# Variants of a minibinder against a Jeotgalibacillus YaaC-like protein

The surface that the binder covered on the YaaC-like protein from Jeotgalibacillus was largely helical. It combined aliphatic and aromatic side chains with polar and charged ones, and extended to the target's N-terminal loop. The 68-residue minibinder met this surface mainly through its first helix, with further contacts from its second and third.

Target sequence: MTSDFIWQHYLPLYAKHHVTQVLFTRYTAAGITHSEQLAIEKAPALCAHIEHAELFYQQAAHSTVFIQPVLQFYGMIHLFKAAIMMKDPFHPEKTNQLAHGVSSRKIKKKHYTFLEDTVKIQKHGLYTTFSEKLLHCSPRMITCDMHQLFNSLHDPCPSLHNMQTHYLILYSLSMLARYETEWWHRCMTYKETTDYPVIKSFLTYAAHQVPDGMRVFLLD

Starting binder sequence: SIDLIPEDKMTKEHKELRAILNLLIGQFKSFRDKGYSKKEALEEVERLNRKAGDGQYYDKFKKDLEAQ

Folding the sequences together gives this model.
Amino acid sequence: MTSDFIWQHYLPLYAKHHVTQVLFTRYTAAGITHSEQLAIEKAPALCAHIEHAELFYQQAAHSTVFIQPVLQFYGMIHLFKAAIMMKDPFHPEKTNQLAHGVSSRKIKKKHYTFLEDTVKIQKHGLYTTFSEKLLHCSPRMITCDMHQLFNSLHDPCPSLHNMQTHYLILYSLSMLARYETEWWHRCMTYKETTDYPVIKSFLTYAAHQVPDGMRVFLLD
Amino acid sequence: SIDLIPEDKMTKEHKELRAILNLLIGQFKSFRDKGYSKKEALEEVERLNRKAGDGQYYDKFKKDLEAQ
């Protein structure tokens, strides 16, 4: 048995009529009025999120490490939006819900290392909405250390859900790839620091773990 | 084993190797949780990492994975 079939588990979510029934059942159980009409209305968008997510992950797998974080992060965003839609047909209701829900800082240290970097959870945005709607937790506005996030990936009793941790790490990497061009180019091209093996190993890991870990929200 | 080194004695390189080992353990445990046998899970971790060009990390930590 090979894990190359991860995305085959998502095939039922490509069928608009199946997704309509799934959404109708979930919206009705949640007490949402007009649940059948809303399910019909939202099913095409949910199918689109799933297909875009798979396409982004397929492109990441066939791309250089230079752009893999951006592609994987966009794919994960689509999976988060699909999962939120399973719970809330009205999201987003406000523009601040469209932000990522996290922030990072520009590199200012001469001897920057990725595992010593941080990411900050914000009050509003996609991370926060997913946490509230799917995990039933209101995340605090805290700063997370990257090495602590990496340690939590194998922790049997982590303080963050595995998908929250992946989102935070992928967000940070996507920001480095997009906005720290000189550092990213040197890291990916010359492999001058030990950051490259950690980053590459994480992207290999996350390419499987994110679509696999999101199944519980979308297919169960 | 790297995971036996006290945190205050870990070098930067130790922390990076620990991060890679933890990622491989996470892959292994994920397959085991899905019903893969130990042999099947090790083979799948090897396959995924070699496909990504990362076979050297599987090779470096194979014994640590087998001890799981």

All structures and binding outcomes described here were computed, not measured. Each variant was built on and compared with the baseline, the best design up to that point. Target residues are labelled as such, and all others belong to the binder.

## 1. S30H/F31Y

The S30H/F31Y variant was a far poorer predicted binder than the starting design. In helix 1, S30 had formed a hydrogen bond with target Q209, while F31 lay against target S3 and H208. The variant could not be placed reliably on the target, so its new contacts were unknown, and neither mutation could be singled out.

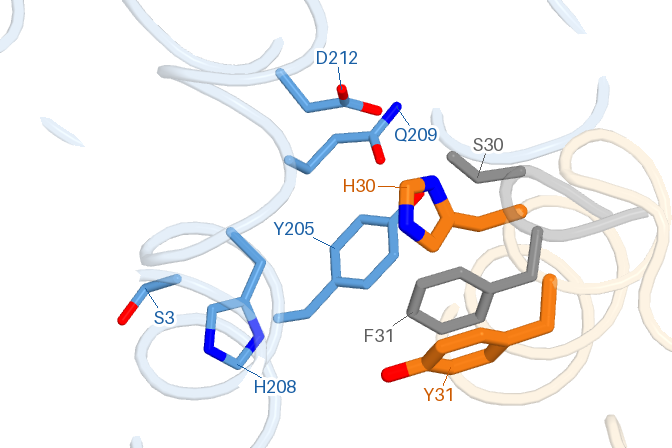
S30H/F31Y, with old side chains in gray, new ones in orange, and target S3, Y205, H208, Q209 and D212 in blue. Here and below, any dashes link polar atoms that lie close in one sampled model; the discussion ignores those that don't recur across predictions.

## 2. E16A

E16A was predicted to be highly advantageous and became the baseline. The helix 1 glutamate had touched target L115, T194 and V198 and hydrogen-bonded to the threonine, but it also sat near the negatively charged target D195. Alanine kept only the contact with target T194. Removing a carboxylate from a partly nonpolar site beside a like charge probably outweighed the lost hydrogen bond. Elsewhere, K29 gained a salt bridge to target D155, and I20 lost contact with target S201.

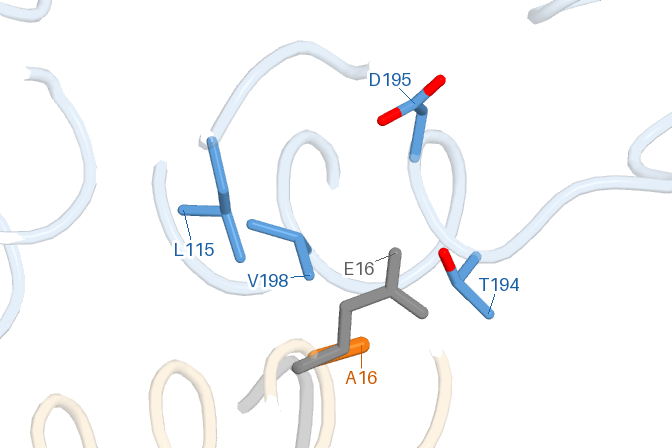
E16A beside target L115, T194, D195 and V198.

## 3. Q27I

Q27I gave a poorer predicted binder and was not kept. The helix 1 glutamine had rested against target Y205, and isoleucine reached both that ring and target Q209. L24 and L48 also came into contact with target Y205, but F31 and E44 lost interactions with target S3, and K34 approached the like-charged target R215. These changes may have cost more than the added packing supplied.

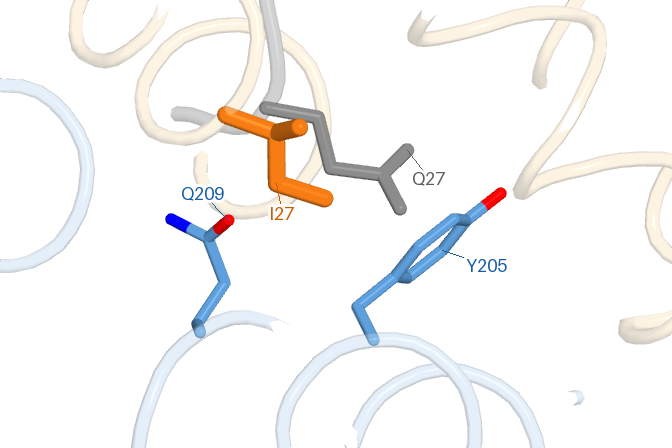
Q27I with target Y205 and Q209.

## 4. N22S/I25K

The helix 1 pair N22S/I25K was predicted to be advantageous and was carried forward with E16A. In the baseline, N22 had hydrogen-bonded to target N151, and both residues had touched target H154. Serine made its hydrogen bond to target H154 instead, and lysine stayed against that histidine, while the salt bridge from K29 to target D155 disappeared. Polar side chains may suit the histidine's surroundings, although the contributions of the two mutations were not separated.

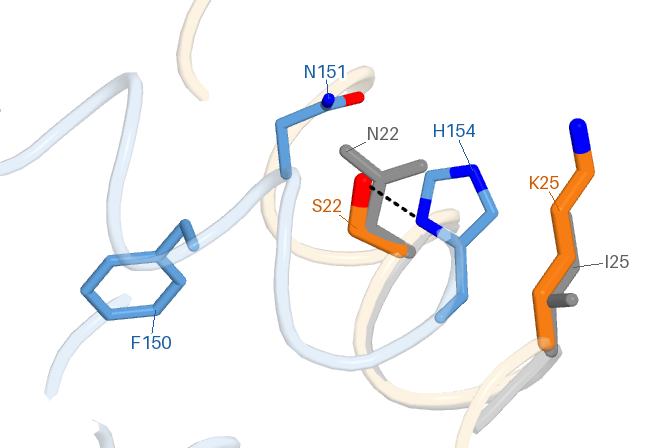
N22S/I25K near target F150, N151 and H154.

## 5. K12N

K12N was predicted to be tolerated, with no clear change, and the baseline stayed as it was. The helix 1 lysine had lain against target T113, whereas the shorter asparagine only grazed target T113, E116 and T194. The lysine contact therefore seemed to contribute little.

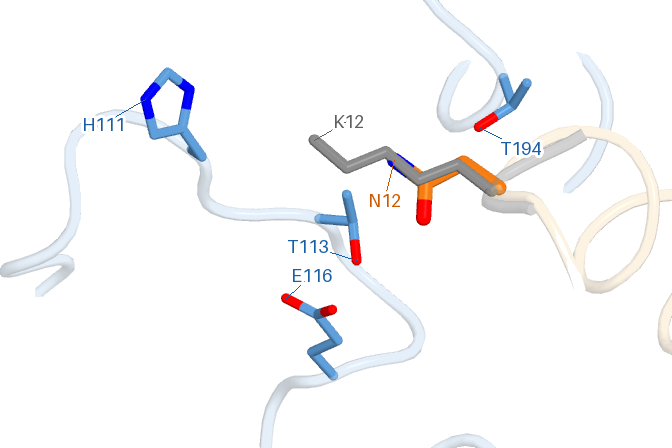
K12N alongside target H111, T113, E116 and T194.

## 6. E13L/I20T

Combining E13L and I20T in helix 1 was predicted to be severely damaging. E13 had made only marginal contact with target T194, while I20 had sat against target P197 and V198. No dependable binding arrangement emerged for the variant. A smaller, polar threonine could be a poor match for that nonpolar patch, but the mutation at position 13 could also have been responsible.

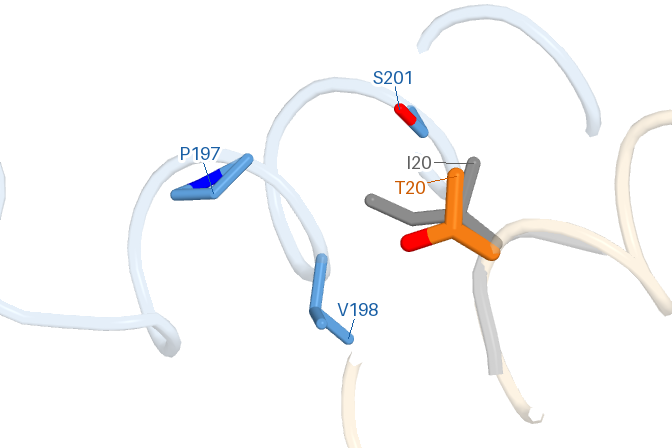
I20T with target P197, V198 and S201.

## 7. G26P/E44F

G26P/E44F produced a much poorer predicted binder. G26 had skimmed target L153, H154 and Y205, and proline settled against the histidine. In helix 2, E44 had touched target T2 and hydrogen-bonded to the side chain and backbone of target S3, whereas phenylalanine found no lasting partner. The binder shifted, losing the hydrogen bonds from S22 to target H154 and from A52 to target K200, along with the salt bridge from K34 to target D212. Distortion of helix 1 by proline and loss of the glutamate's hydrogen bonds were both plausible causes.

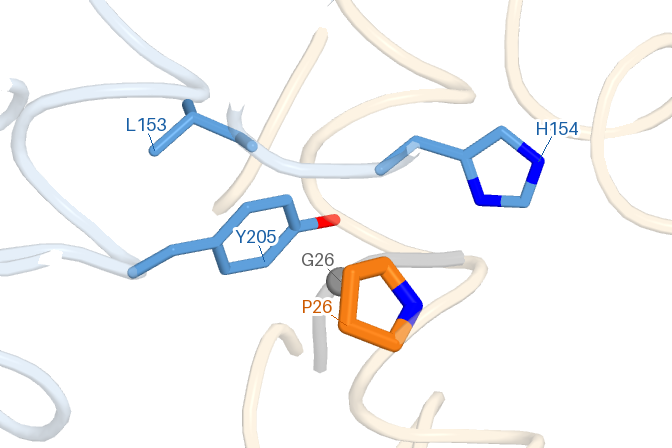
G26P beside target L153, H154 and Y205.

## 8. E44L/R47H

The helix 2 mutations E44L/R47H were predicted to be strongly damaging. E44 had hydrogen-bonded to target S3, and R47 had formed a salt bridge with target D4, but neither replacement held a persistent contact. S22 also lost its hydrogen bond to target H154, and D54 lost its polar links to target K200 and T204. The result suggested that the target's N-terminal loop needed polar partners, without showing which position mattered more.

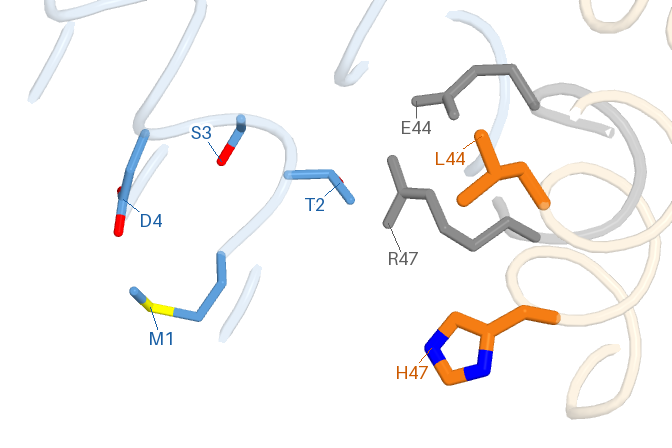
E44L/R47H with target M1, T2, S3 and D4.

## 9. A16Q

With A16Q, the design became a poorer predicted binder. Alanine had touched target T194, and glutamine added contact with target V198. Since alanine outranked both glutamate and the uncharged glutamine, charge repulsion was probably not the only difficulty at this position. The site appeared to prefer a small side chain to a long polar one.

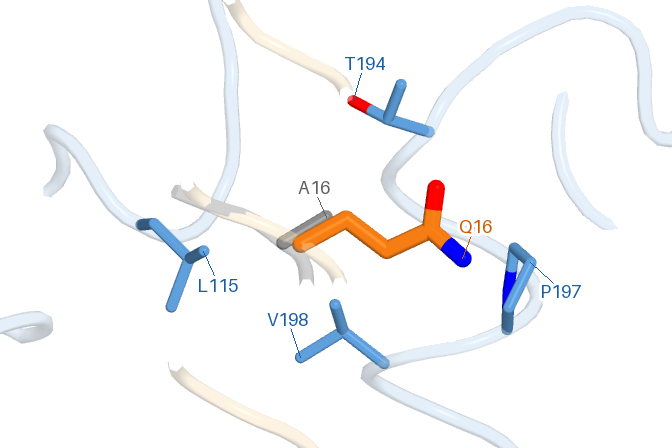
A16Q near target L115, T194, P197 and V198.

## 10. E13Y

E13Y was predicted to be highly damaging. Both glutamate and tyrosine merely brushed target T194. Farther along helix 1, A19 lost contact with target V198, I20 gained contact with target S201, and S22 gained a hydrogen bond to the backbone of target F150. These modest rearrangements did not explain so large an effect.

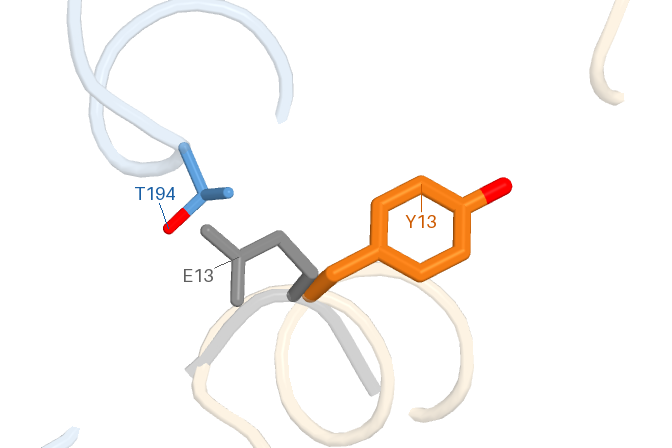
E13Y next to target T194.

## 11. L23V

L23V yielded a better predicted binder and joined E16A/N22S/I25K in the baseline. Like leucine, valine sat in helix 1 against target F150, S201, F202 and Y205. I20 gained contact with target S201, K29 reached target H154, and the G26 backbone formed a hydrogen bond with target Y205, although D54 lost its bond to target T204. The shorter nonpolar side chain may have let the helix settle closer to this largely aromatic patch.

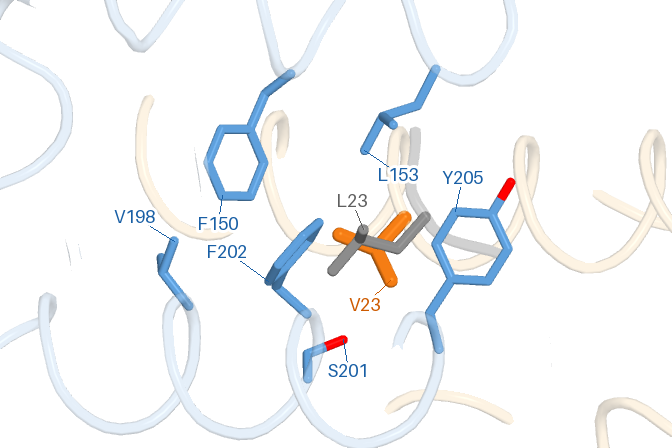
L23V among target F150, L153, V198, S201, F202 and Y205.

## 12. F31Y

On its own, F31Y was predicted to be tolerated but brought no gain, and it was not retained. Phenylalanine had touched target S3, while tyrosine made no consistent contact. E44 lost its hydrogen bonds to target S3, I20 parted from target S201, and L48 met target T204. The neutral outcome pointed to S30H, or to the combination, as the problem in variant 1, though the baseline had since changed.

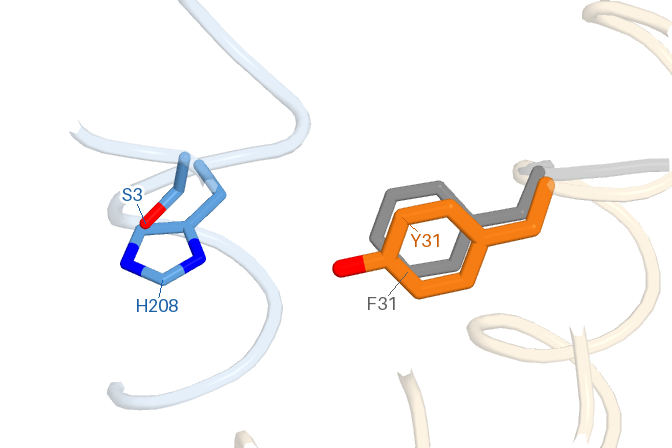
F31Y with target S3 and H208.

## 13. Q27M

The Q27M variant was a far poorer predicted binder. Methionine lay against target Y205 as glutamine had, but S30 lost its hydrogen bond to that tyrosine. Contacts from E13 to target T194 and from K29 to target H154 also disappeared. Together with Q27I, this suggested that position 27 was better served by a polar amide than by a hydrophobic side chain, despite its aromatic neighbour.

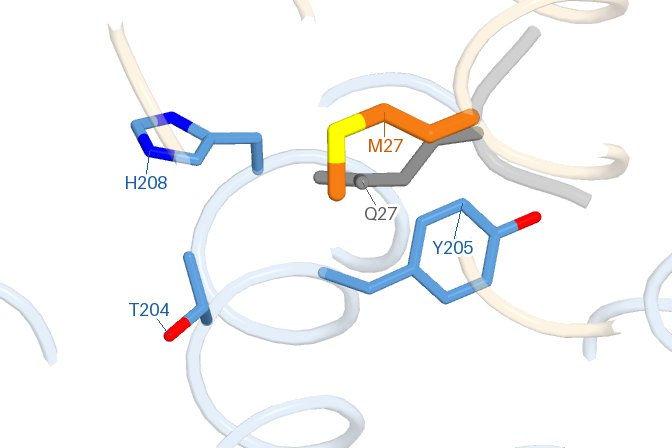
Q27M beside target T204, Y205 and H208.

## 14. A52S

A52S left predicted binding essentially unchanged and was not adopted. Serine preserved the alanine's backbone hydrogen bond from helix 2 to target K200 and its contact with target T204, and it added a hydrogen bond to that threonine. The new bond may only have repaid the cost of taking the hydroxyl groups out of water.

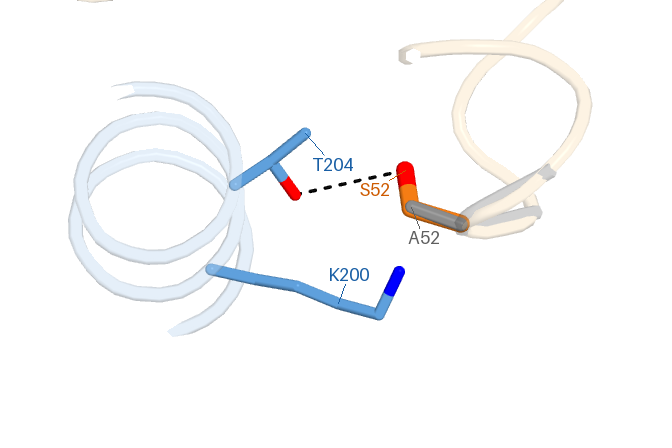
A52S with target K200 and T204.

## 15. Q27N/D54L

Q27N/D54L was predicted to be tolerated, ranking about level with the baseline, which was kept. Asparagine maintained the contact with target Y205 and added a hydrogen bond to target H208. In helix 3, leucine exchanged the aspartate's salt bridge with target K200 for packing against target P197, K200 and S201. K12 gained a hydrogen bond to the backbone of target H111, while E13, I20 and K29 lost contacts. The mutations could each have been neutral, or their effects could have cancelled.

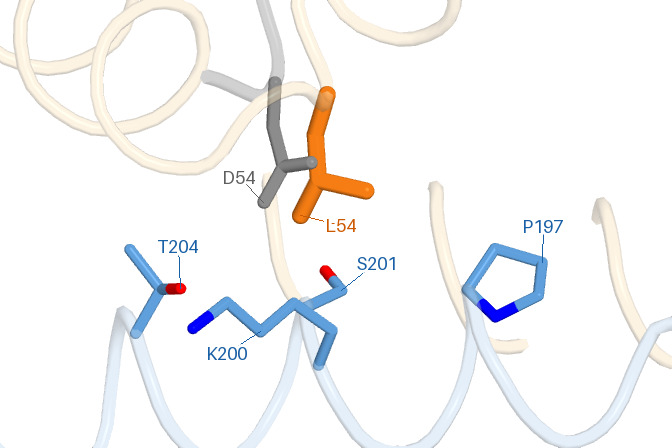
D54L near target P197, K200, S201 and T204.

## 16. Y36L

Y36L was neither a better nor a poorer predicted binder, so the tyrosine stayed. This loop residue had hydrogen-bonded to the backbone of target M1, whereas leucine had no stable contact. L48 took the place of F31 against target S3. The bond to the very end of the target chain appeared dispensable.

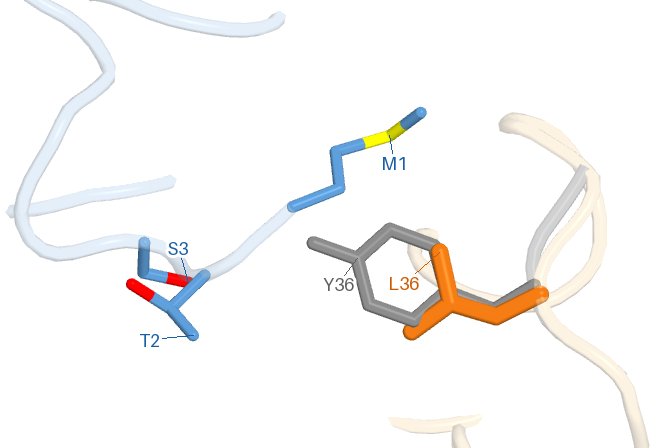
Y36L alongside target M1, T2 and S3.

## 17. A52E

A52E was predicted to be tolerated, without displacing the baseline. Glutamate kept the backbone hydrogen bond to target K200 and the contact with target T204, but formed no salt bridge with the lysine. The similar results for alanine, serine and glutamate were consistent with a position that acted mainly through its backbone.

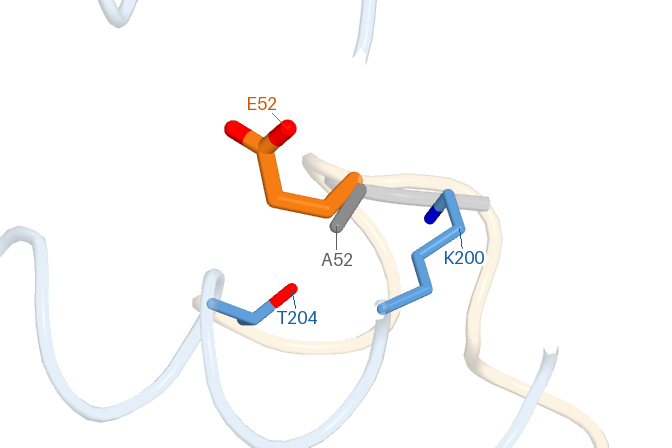
A52E beside target K200 and T204.

## Final design

The best design was variant 11, which carried E16A/N22S/L23V/I25K, all in helix 1. It was a far better predicted binder than the starting design, and its interface was modelled with confidence.

Final binder sequence: SIDLIPEDKMTKEHKALRAILSVLKGQFKSFRDKGYSKKEALEEVERLNRKAGDGQYYDKFKKDLEAQ

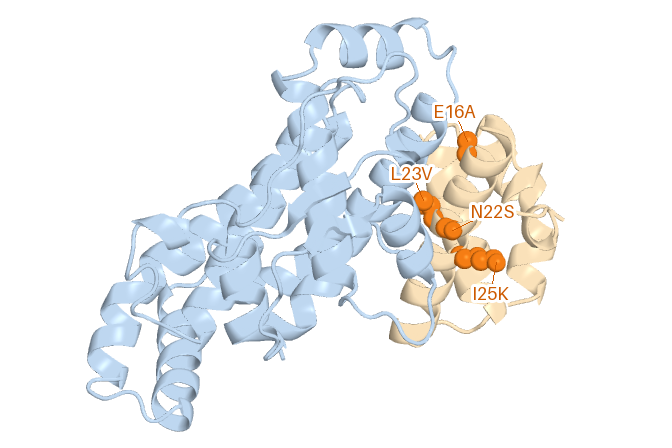
The whole final complex, with the target in pale blue, the binder in pale orange, and side chains that differ from the start as orange spheres.

## What the predictions favored

The predictions favored a first helix with compact nonpolar side chains along the centre of the interface. A16 met target T194, A19 and I20 covered the patch around target L115, P197 and V198, and V23 lay against target F150, F202 and Y205. Alanine outranked longer polar residues at position 16, and valine outranked leucine at position 23.

Around this core, the preferred side chains were polar: S22 and K25, tested only together, beside target H154, an amide at position 27 against target Y205, and S30 bonding to target Y205 and Q209. In helix 2, E44 bonded to target S3, while R47 and K51 paired with target D4. Positions 12, 31, 36 and 52 accepted the substitutions tried, as did position 54 alongside Q27N.

The changes to avoid, by these predictions, were glutamate or glutamine at position 16, isoleucine or methionine at position 27, and tyrosine at position 13, along with the pairs S30H/F31Y, E13L/I20T, G26P/E44F and E44L/R47H. Extra contacts alone did not reliably improve predicted binding, which was best with a compact nonpolar centre flanked by polar partners.